The target was a helix-turn-helix protein from Alphaproteobacteria.

Target sequence: MTATNKPKLVTDADRTIGSRIATLRAAQGLSQTVLGQAIGVSFQQVQKYEKGRNRIGAGRLQAIADLLHVPVETFFSGQSGSVDGAAPAPTFFDDPKVMELVMAFTSIPDEATRDSILSIVKTAASLRRGSTCNAAL

Starting binder sequence: SPPTPREERARRIGAAFKQDLLVFMKETPGATAEEIRENAEDSAERLRSLGFEKEAEEVLAQAEEWLAAQ

The two are predicted to dock like this:
Amino acid sequence: MTATNKPKLVTDADRTIGSRIATLRAAQGLSQTVLGQAIGVSFQQVQKYEKGRNRIGAGRLQAIADLLHVPVETFFSGQSGSVDGAAPAPTFFDDPKVMELVMAFTSIPDEATRDSILSIVKTAASLRRGSTCNAAL
Amino acid sequence: SPPTPREERARRIGAAFKQDLLVFMKETPGATAEEIRENAEDSAERLRSLGFEKEAEEVLAQAEEWLAAQ
């Protein structure tokens, strides 16, 4: 029995996903234990996920995205899934202003303040859509 | 010059990764020096990709300080 050609490799995608999880979690002041509790794994499993050592199932990745208040596409930004004829998804990590906004928002501990800011952003986005799309088809 | 909000966030993320490393080292008593360095290197790489070179060096120094104290 030879073990020379057994591919158990961390991919660039797995490392990128793990790194983005770690950064967003740290920016929100969440421990690996808290993240693990929210998704039903130990903090050691969270460490392996953040290092890209284990693949994260789609269900757990969605739970992580929900906990961190980001779309799951944030972990795949600028990638692949919309290659041939789909519009590319917005990327959090490719736009410095978006990154600054996310990091600032997630550092606010007060939920009422977060809700107020979110309402302002939604209203601004709605006004812009209405004004920009005034030719309103 | 005074720290910007971005620099303060760099310090907060760097501090969180140092705490993650500390917890790993305390809760994994069988961890090898190689495993501890890999953990620190992963955090340093993340910090560098965000432009936080100083904090990356601090995380690496924390691992070396811990290993030297063992």

Every statement about binding here rests on a prediction of the interface, with structures and outcomes alike computed rather than measured.

## Mutant 1: I13->M

In the starting binder, I13 lay on helix 1 against target A27. With I13->M, predicted binding was much stronger, and this mutant became the best design so far. Methionine reached target T23 and A26 as well as A27, probably because its long, flexible side chain spread further over this helical surface. The binder also shifted, bringing its A16 against target G29 and forming hydrogen bonds from its D20 to the target Q32 backbone and from its R46 to target S19.

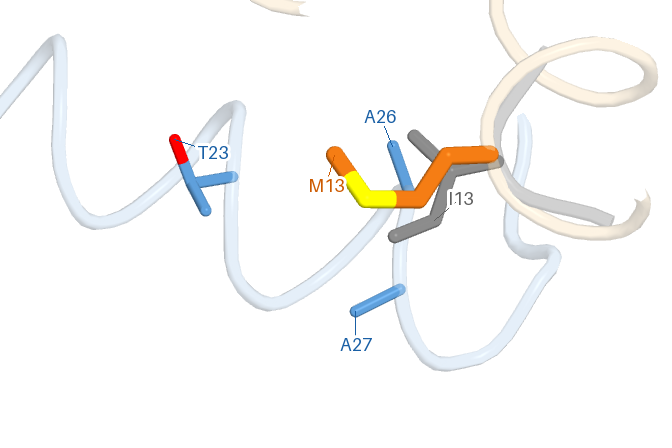
I13->M is shown near target T23, A26 and A27, with the old side chain gray, the new one orange and target residues blue. The close-ups each come from a single predicted structure, whose polar contacts are dashed; the text goes by what most predictions agree on, which may be fewer bonds.

## Mutant 2: R12->N and D20->P

Both replacements fell on helix 1. Binder R12 had hydrogen-bonded to the target A27 backbone and touched Q28 and G29. Binder D20 had formed a salt bridge with target R25 and rested against Q32, hydrogen-bonding to its backbone. The pair was predicted to be strongly deleterious, and no reliable binding arrangement emerged. Lost polar contacts and proline's tendency to break helices could both have contributed.

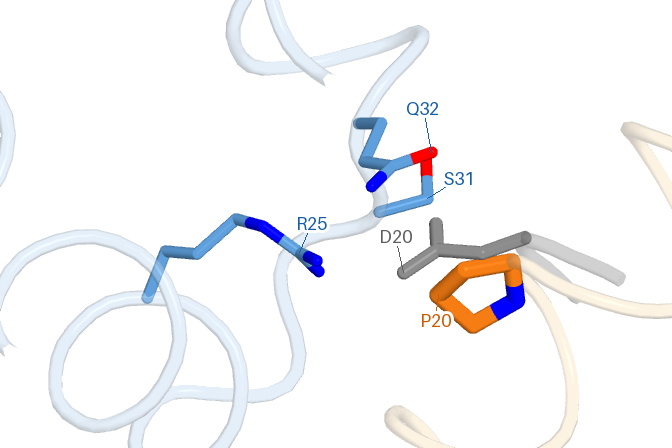
D20->P is overlaid on the earlier pose beside target R25, S31 and Q32.

## Mutant 3: D20->Y

D20->Y alone put an aromatic ring where the binder's aspartate had engaged target R25 and Q32. This mutant was predicted to bind far more weakly than the best design so far. It could not be placed on the target with confidence. Tyrosine has no negative charge to pair with arginine, and it may also have been too bulky.

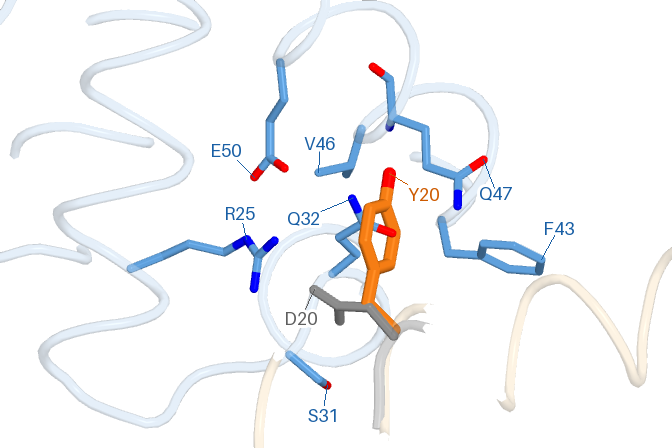
D20->Y is overlaid on the earlier pose among target R25, S31, Q32, F43, V46, Q47 and E50.

## Mutant 4: D20->I

The same binder aspartate, the partner of target R25 and Q32, became a branched hydrocarbon in D20->I. Predicted binding was again much weaker, and the binder's position was uncertain. Isoleucine is smaller than tyrosine, so the shared result pointed more to the missing carboxylate than to bulk alone.

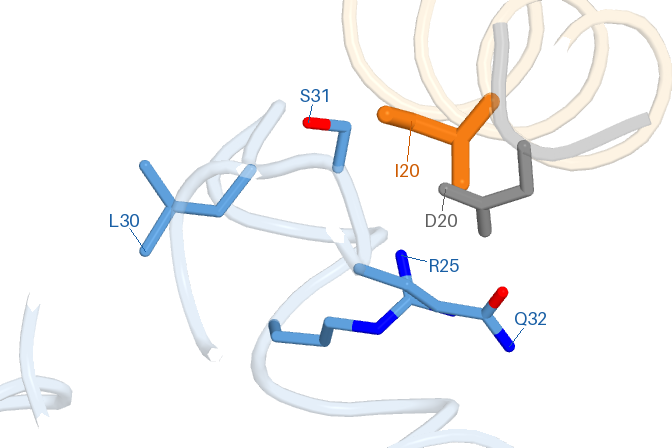
D20->I is overlaid on the earlier pose near target R25, L30, S31 and Q32.

## Mutant 5: D20->S and L50->E

D20->S offered target R25 and Q32 a small polar side chain, while L50->E put a charge on binder helix 2 where leucine had grazed target T23. Together they were predicted to be highly deleterious. In a shifted pose, binder S20 hydrogen-bonded to target R25 and the L30 backbone and touched A26, while binder E50 found no lasting partner. Binder R12 moved from target A27 and G29 toward F93 and P96. A neutral hydrogen bond was probably a poor substitute for the salt bridge, although L50->E may have shared the blame.

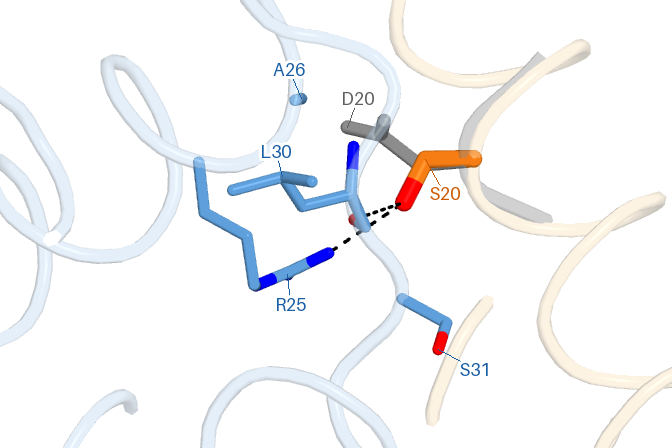
D20->S is shown with target R25, A26, L30 and S31.

## Mutant 6: E27->P

Binder E27, late in helix 1, had leaned against target F43. E27->P made predicted binding far weaker and left no dependable model of the complex. Proline lacks the backbone NH that a helix uses for hydrogen bonding, so it may have distorted the stretch facing target F43.

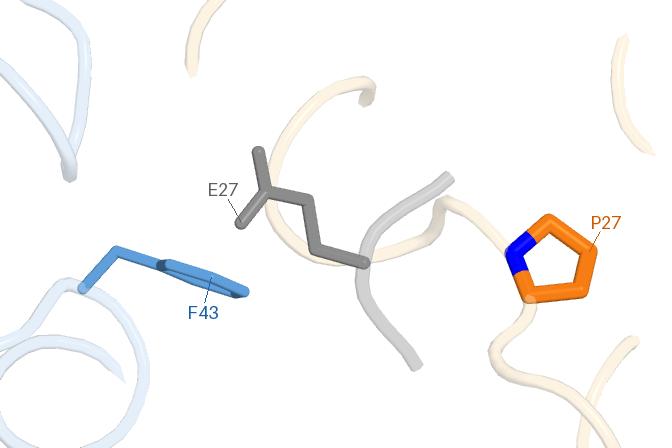
E27->P is overlaid on the earlier pose next to target F43.

## Mutant 7: R9->L and V23->T

On binder helix 1, R9 had only brushed target A27, and V23 had rested on target F43. The mutant carrying R9->L and V23->T was predicted to bind more tightly, and both replacements joined M13 in the best design so far. Binder L9 settled against target A27, M99 and M103, and binder R12 added packing against A27. Binder T23 simply kept the contact with target F43. Leucine's fit to a nonpolar patch was the likelier source of the gain, but neither replacement was tested alone.

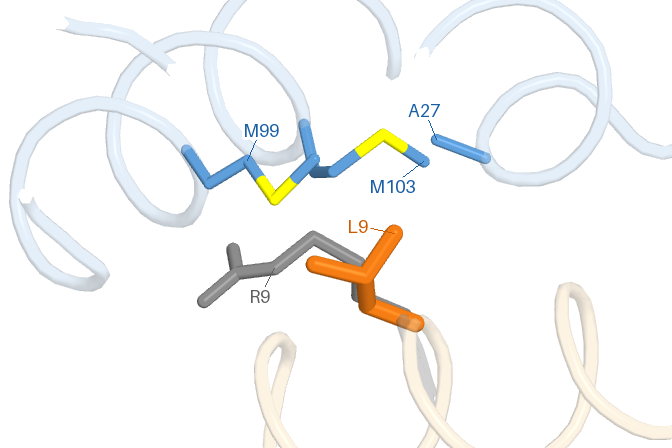
R9->L is shown with target A27, M99 and M103.

## Mutant 8: M13->F and N39->S

Binder M13 had covered target T23, A26 and A27, while N39 on binder helix 2 had hydrogen-bonded to target K51. With M13->F and N39->S, predicted binding was much weaker. Both new residues kept those partners, but binder L9 lost target A27, binder R12 lost target Q28 and G29, and binder D20 came near the like charge of target E50. The rigid ring may have seated helix 1 less well than methionine, though an effect of the serine could not be excluded.

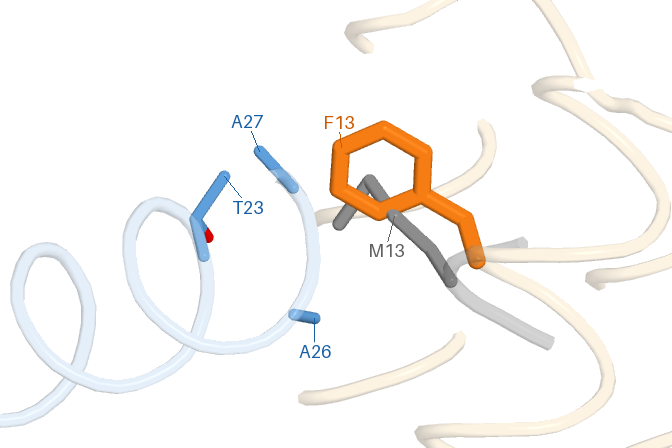
M13->F is shown against target T23, A26 and A27.

## Mutant 9: F17->Y and F24->Y

These replacements added hydroxyl groups to binder helix 1, where F17 had touched target A26 and F24 had touched target F43. The combination was predicted to be neutral and was not kept. Binder Y17 retained target A26, reached A22 and hydrogen-bonded to its backbone, while binder Y24 lay against target Q47 instead of F43. A new hydrogen bond often gains little because it replaces one to water, which may have applied here.

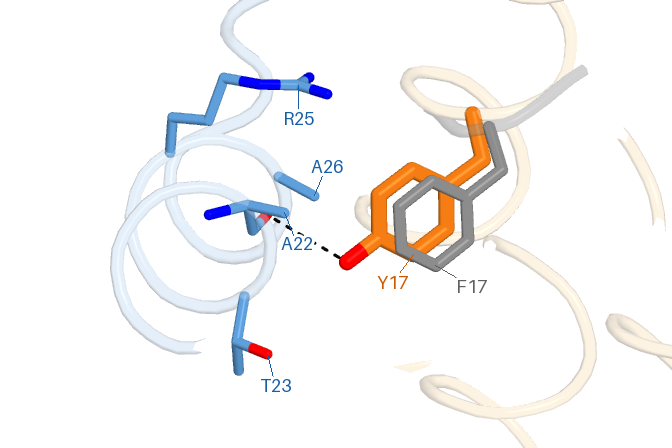
F17->Y is shown with target A22, T23, R25 and A26.

## Mutant 10: A16->T

A16->T enlarged a small residue of binder helix 1 that had sat against target A26 and G29. Predicted binding was about the same, so alanine stayed. Threonine touched the same residues, suggesting room for a modest increase in size. Elsewhere, binder E38 gained a salt bridge with target K51, while binder R12 and F24 lost packing against target A27 and F43, respectively.

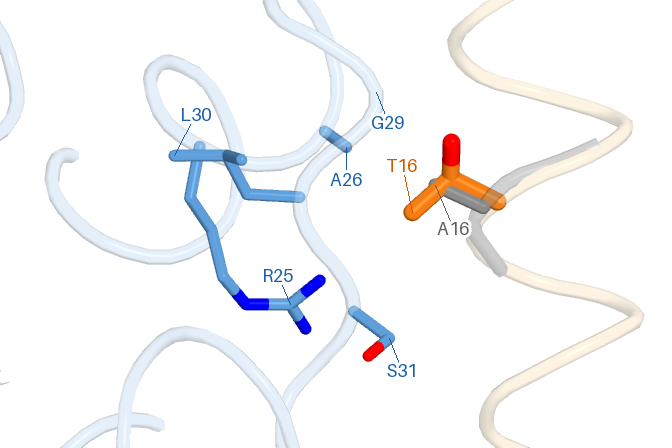
A16->T is shown with target R25, A26, G29, L30 and S31.

## Mutant 11: N39->R

On binder helix 2, N39 had made a hydrogen bond to target K51. N39->R was predicted to be deleterious. The arginine hydrogen-bonded to target Q32 but lay close to the positive charge of target R25. The pose shifted, and binder L9 and R12 lost their hold on target A27. Charge repulsion and the longer side chain plausibly drove that movement.

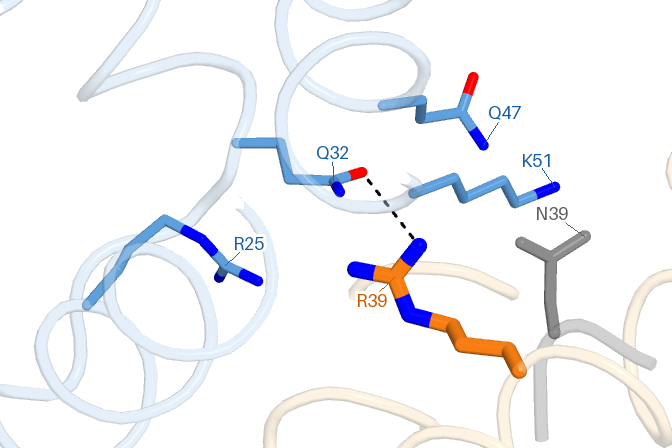
N39->R is shown among target R25, Q32, Q47 and K51.

## Mutant 12: A16->L and R46->D

Binder A16 had faced target A26 and G29. R46, on binder helix 2, had touched target A22 and hydrogen-bonded to target S19 and the E50 backbone. After A16->L and R46->D, the binder was predicted to bind far more weakly, with no trustworthy pose. Leucine may have overfilled a space that accepted threonine, and aspartate could not have donated arginine's hydrogen bonds. Either could have accounted for the result.

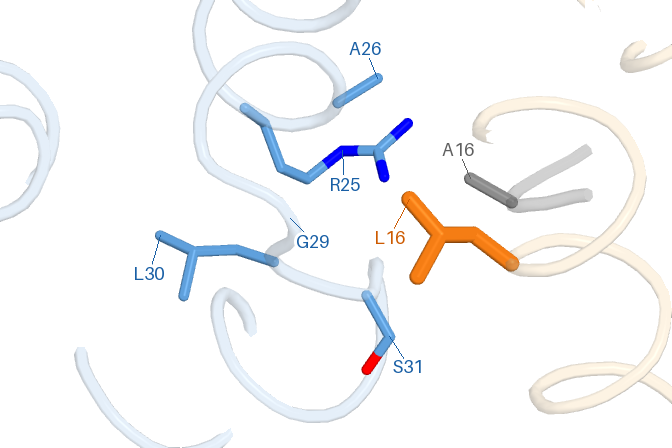
A16->L is shown near target R25, A26, G29, L30 and S31.

## Mutant 13: F17->D and F24->E

Acids took the place of the binder rings that had met target A26 and F43. The effect was predicted to be strongly deleterious. Binder D17 scarcely reached target R25 and A26, whereas binder E24 kept target F43 and hydrogen-bonded to Q47. Binder R46 lost its bond to the target E50 backbone and approached the like charge of target R25. These changes and the loss of nonpolar surface probably outweighed the new polar contacts.

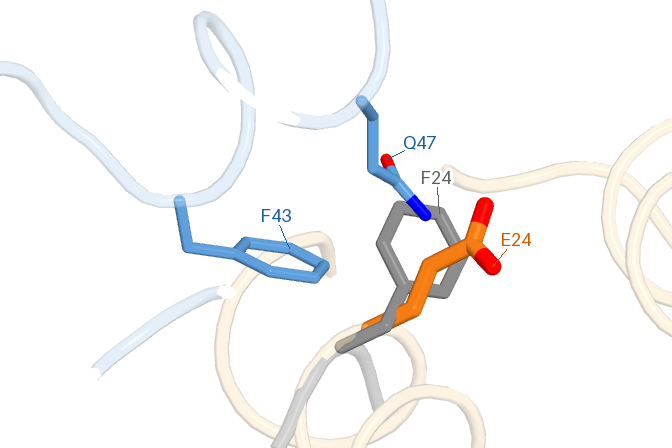
F24->E is shown with target F43 and Q47.

## Mutant 14: R6->K and R46->W

R6 on binder helix 1 had made no persistent target contact, while binder R46 had engaged target S19, A22 and E50. Predicted binding was far weaker with R6->K and R46->W. Binder K6 remained off the interface. Binder W46 spread across target G18, S19, A22, E50 and K51 but made none of arginine's hydrogen bonds, and binder D20 ended up near the negative target E50. Tryptophan was the likelier cause, suggesting that broader contact did not make up for specific polar bonds.

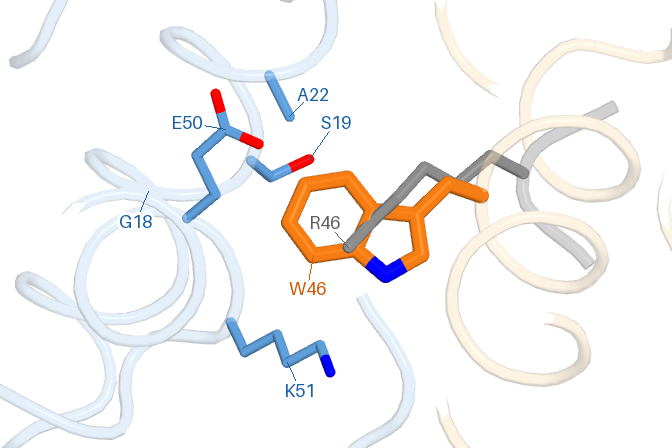
R46->W is shown with target G18, S19, A22, E50 and K51.

## Mutant 15: F17->D and T23->Y

F17->D removed the binder ring beside target A26, and T23->Y added one where the binder's threonine had touched target F43. This mutant was predicted to bind more weakly. Binder Y23 stayed on target F43, but binder D17 again made only glancing contact, and binder R46 again lost its bond to the target E50 backbone. The recurring pattern implicated the aspartate, although it was never tried alone.

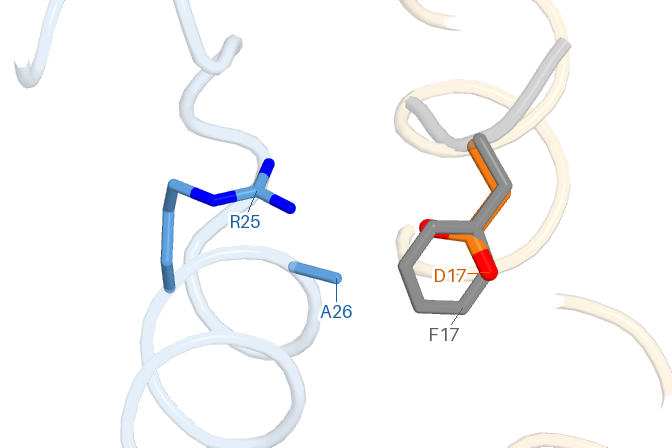
F17->D is shown beside target R25 and A26.

## Mutant 16: Q19->E

Q19 on binder helix 1 had only skimmed target S31. Q19->E was predicted to be neutral and was not carried forward. Glutamate made fuller contact with target S31 but formed no salt bridge, so the added charge apparently mattered little at this peripheral position.

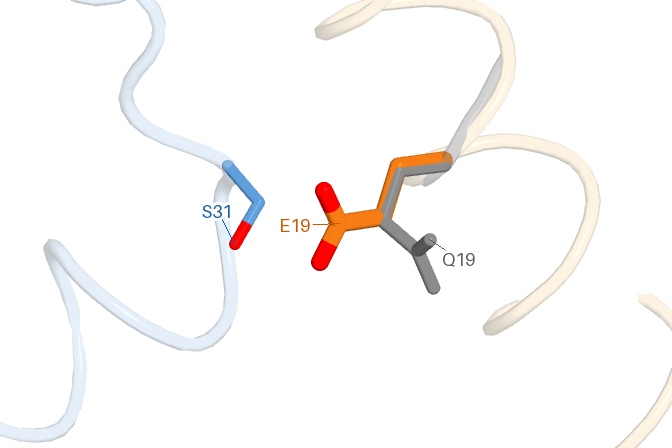
Q19->E is shown next to target S31.

## Mutant 17: R12->H and R46->A

Binder R12 had hydrogen-bonded to the target A27 backbone and lain along A27, Q28 and G29, while binder R46 had held target S19, A22 and E50. Shortening both with R12->H and R46->A weakened predicted binding. Binder H12 only grazed target A26, A27 and G29, and binder A46 hardly met target T23. The loss of reach and hydrogen bonds was the likely reason, with each replacement's share unresolved.

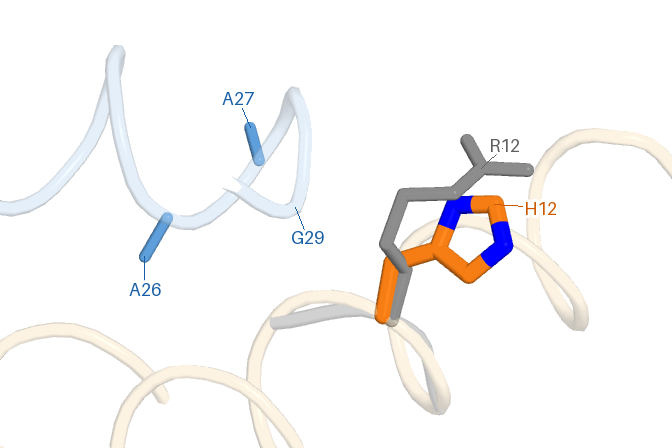
R12->H is shown with target A26, A27 and G29.

## Mutant 18: F17->R

F17->R put a positive charge where the binder's phenylalanine had rested on target A26. The replacement was predicted to be deleterious. Arginine gave up that contact and sat near target R25, while binder R46 lost its packing against target A22. Along with the aspartate and tyrosine mutants, this suggested that binder position 17 preferred an uncharged ring to either charge.

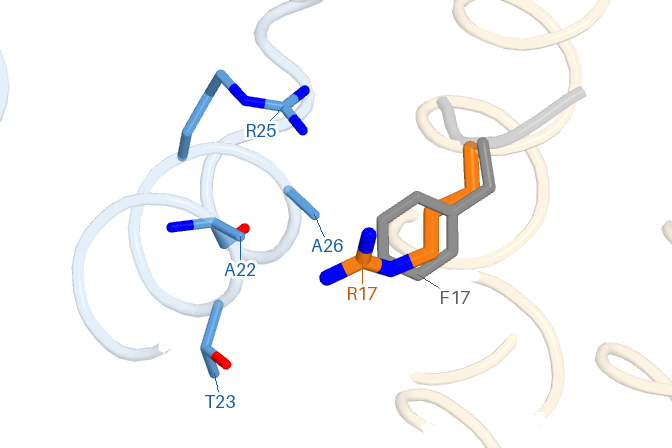
F17->R is shown with target A22, T23, R25 and A26.

## The best design and what the target favored

The best design overall was mutant 7, which carried R9->L, I13->M and V23->T. It had a confidently modelled interface and was predicted to bind much more tightly than the starting binder.

Final binder sequence: SPPTPREELARRMGAAFKQDLLTFMKETPGATAEEIRENAEDSAERLRSLGFEKEAEEVLAQAEEWLAAQ

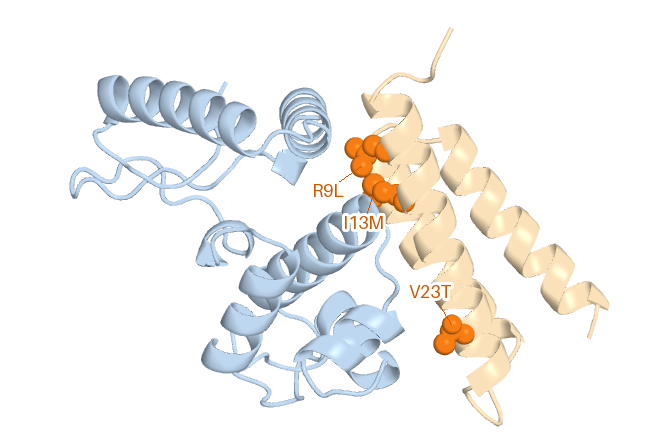
The whole final complex is shown with the target pale blue, the binder pale orange and the side chains that differ from the start as orange spheres.

The predictions favored a largely nonpolar face on binder helix 1 over target T23, A26 and A27. Flexible methionine at binder position 13 had the clearest support. Around it, the favored binder had leucine at 9 reaching target M99 and M103, a small residue at 16, and phenylalanine or tyrosine at 17. Further along, binder T23, E27 and an aromatic residue at 24 met the target helix bearing F43.

Among polar contacts, the predictions most clearly favored aspartate at binder position 20, paired with target R25 and the Q32 backbone. They also favored binder N39 beside target K51 and, on evidence from paired replacements, arginines at binder positions 12 and 46 for hydrogen bonds to the target backbone. Binder E38 and D42 formed salt bridges with target R53 and K51, respectively, but were never varied.

The predictions argued against replacing binder D20, putting proline within helix 1, placing a charge at binder position 17, or adding arginine near target R25. Bulky residues at binder positions 13, 16 and 46 (phenylalanine, leucine and tryptophan, respectively) also accompanied much weaker predicted binding, although each came with a second replacement.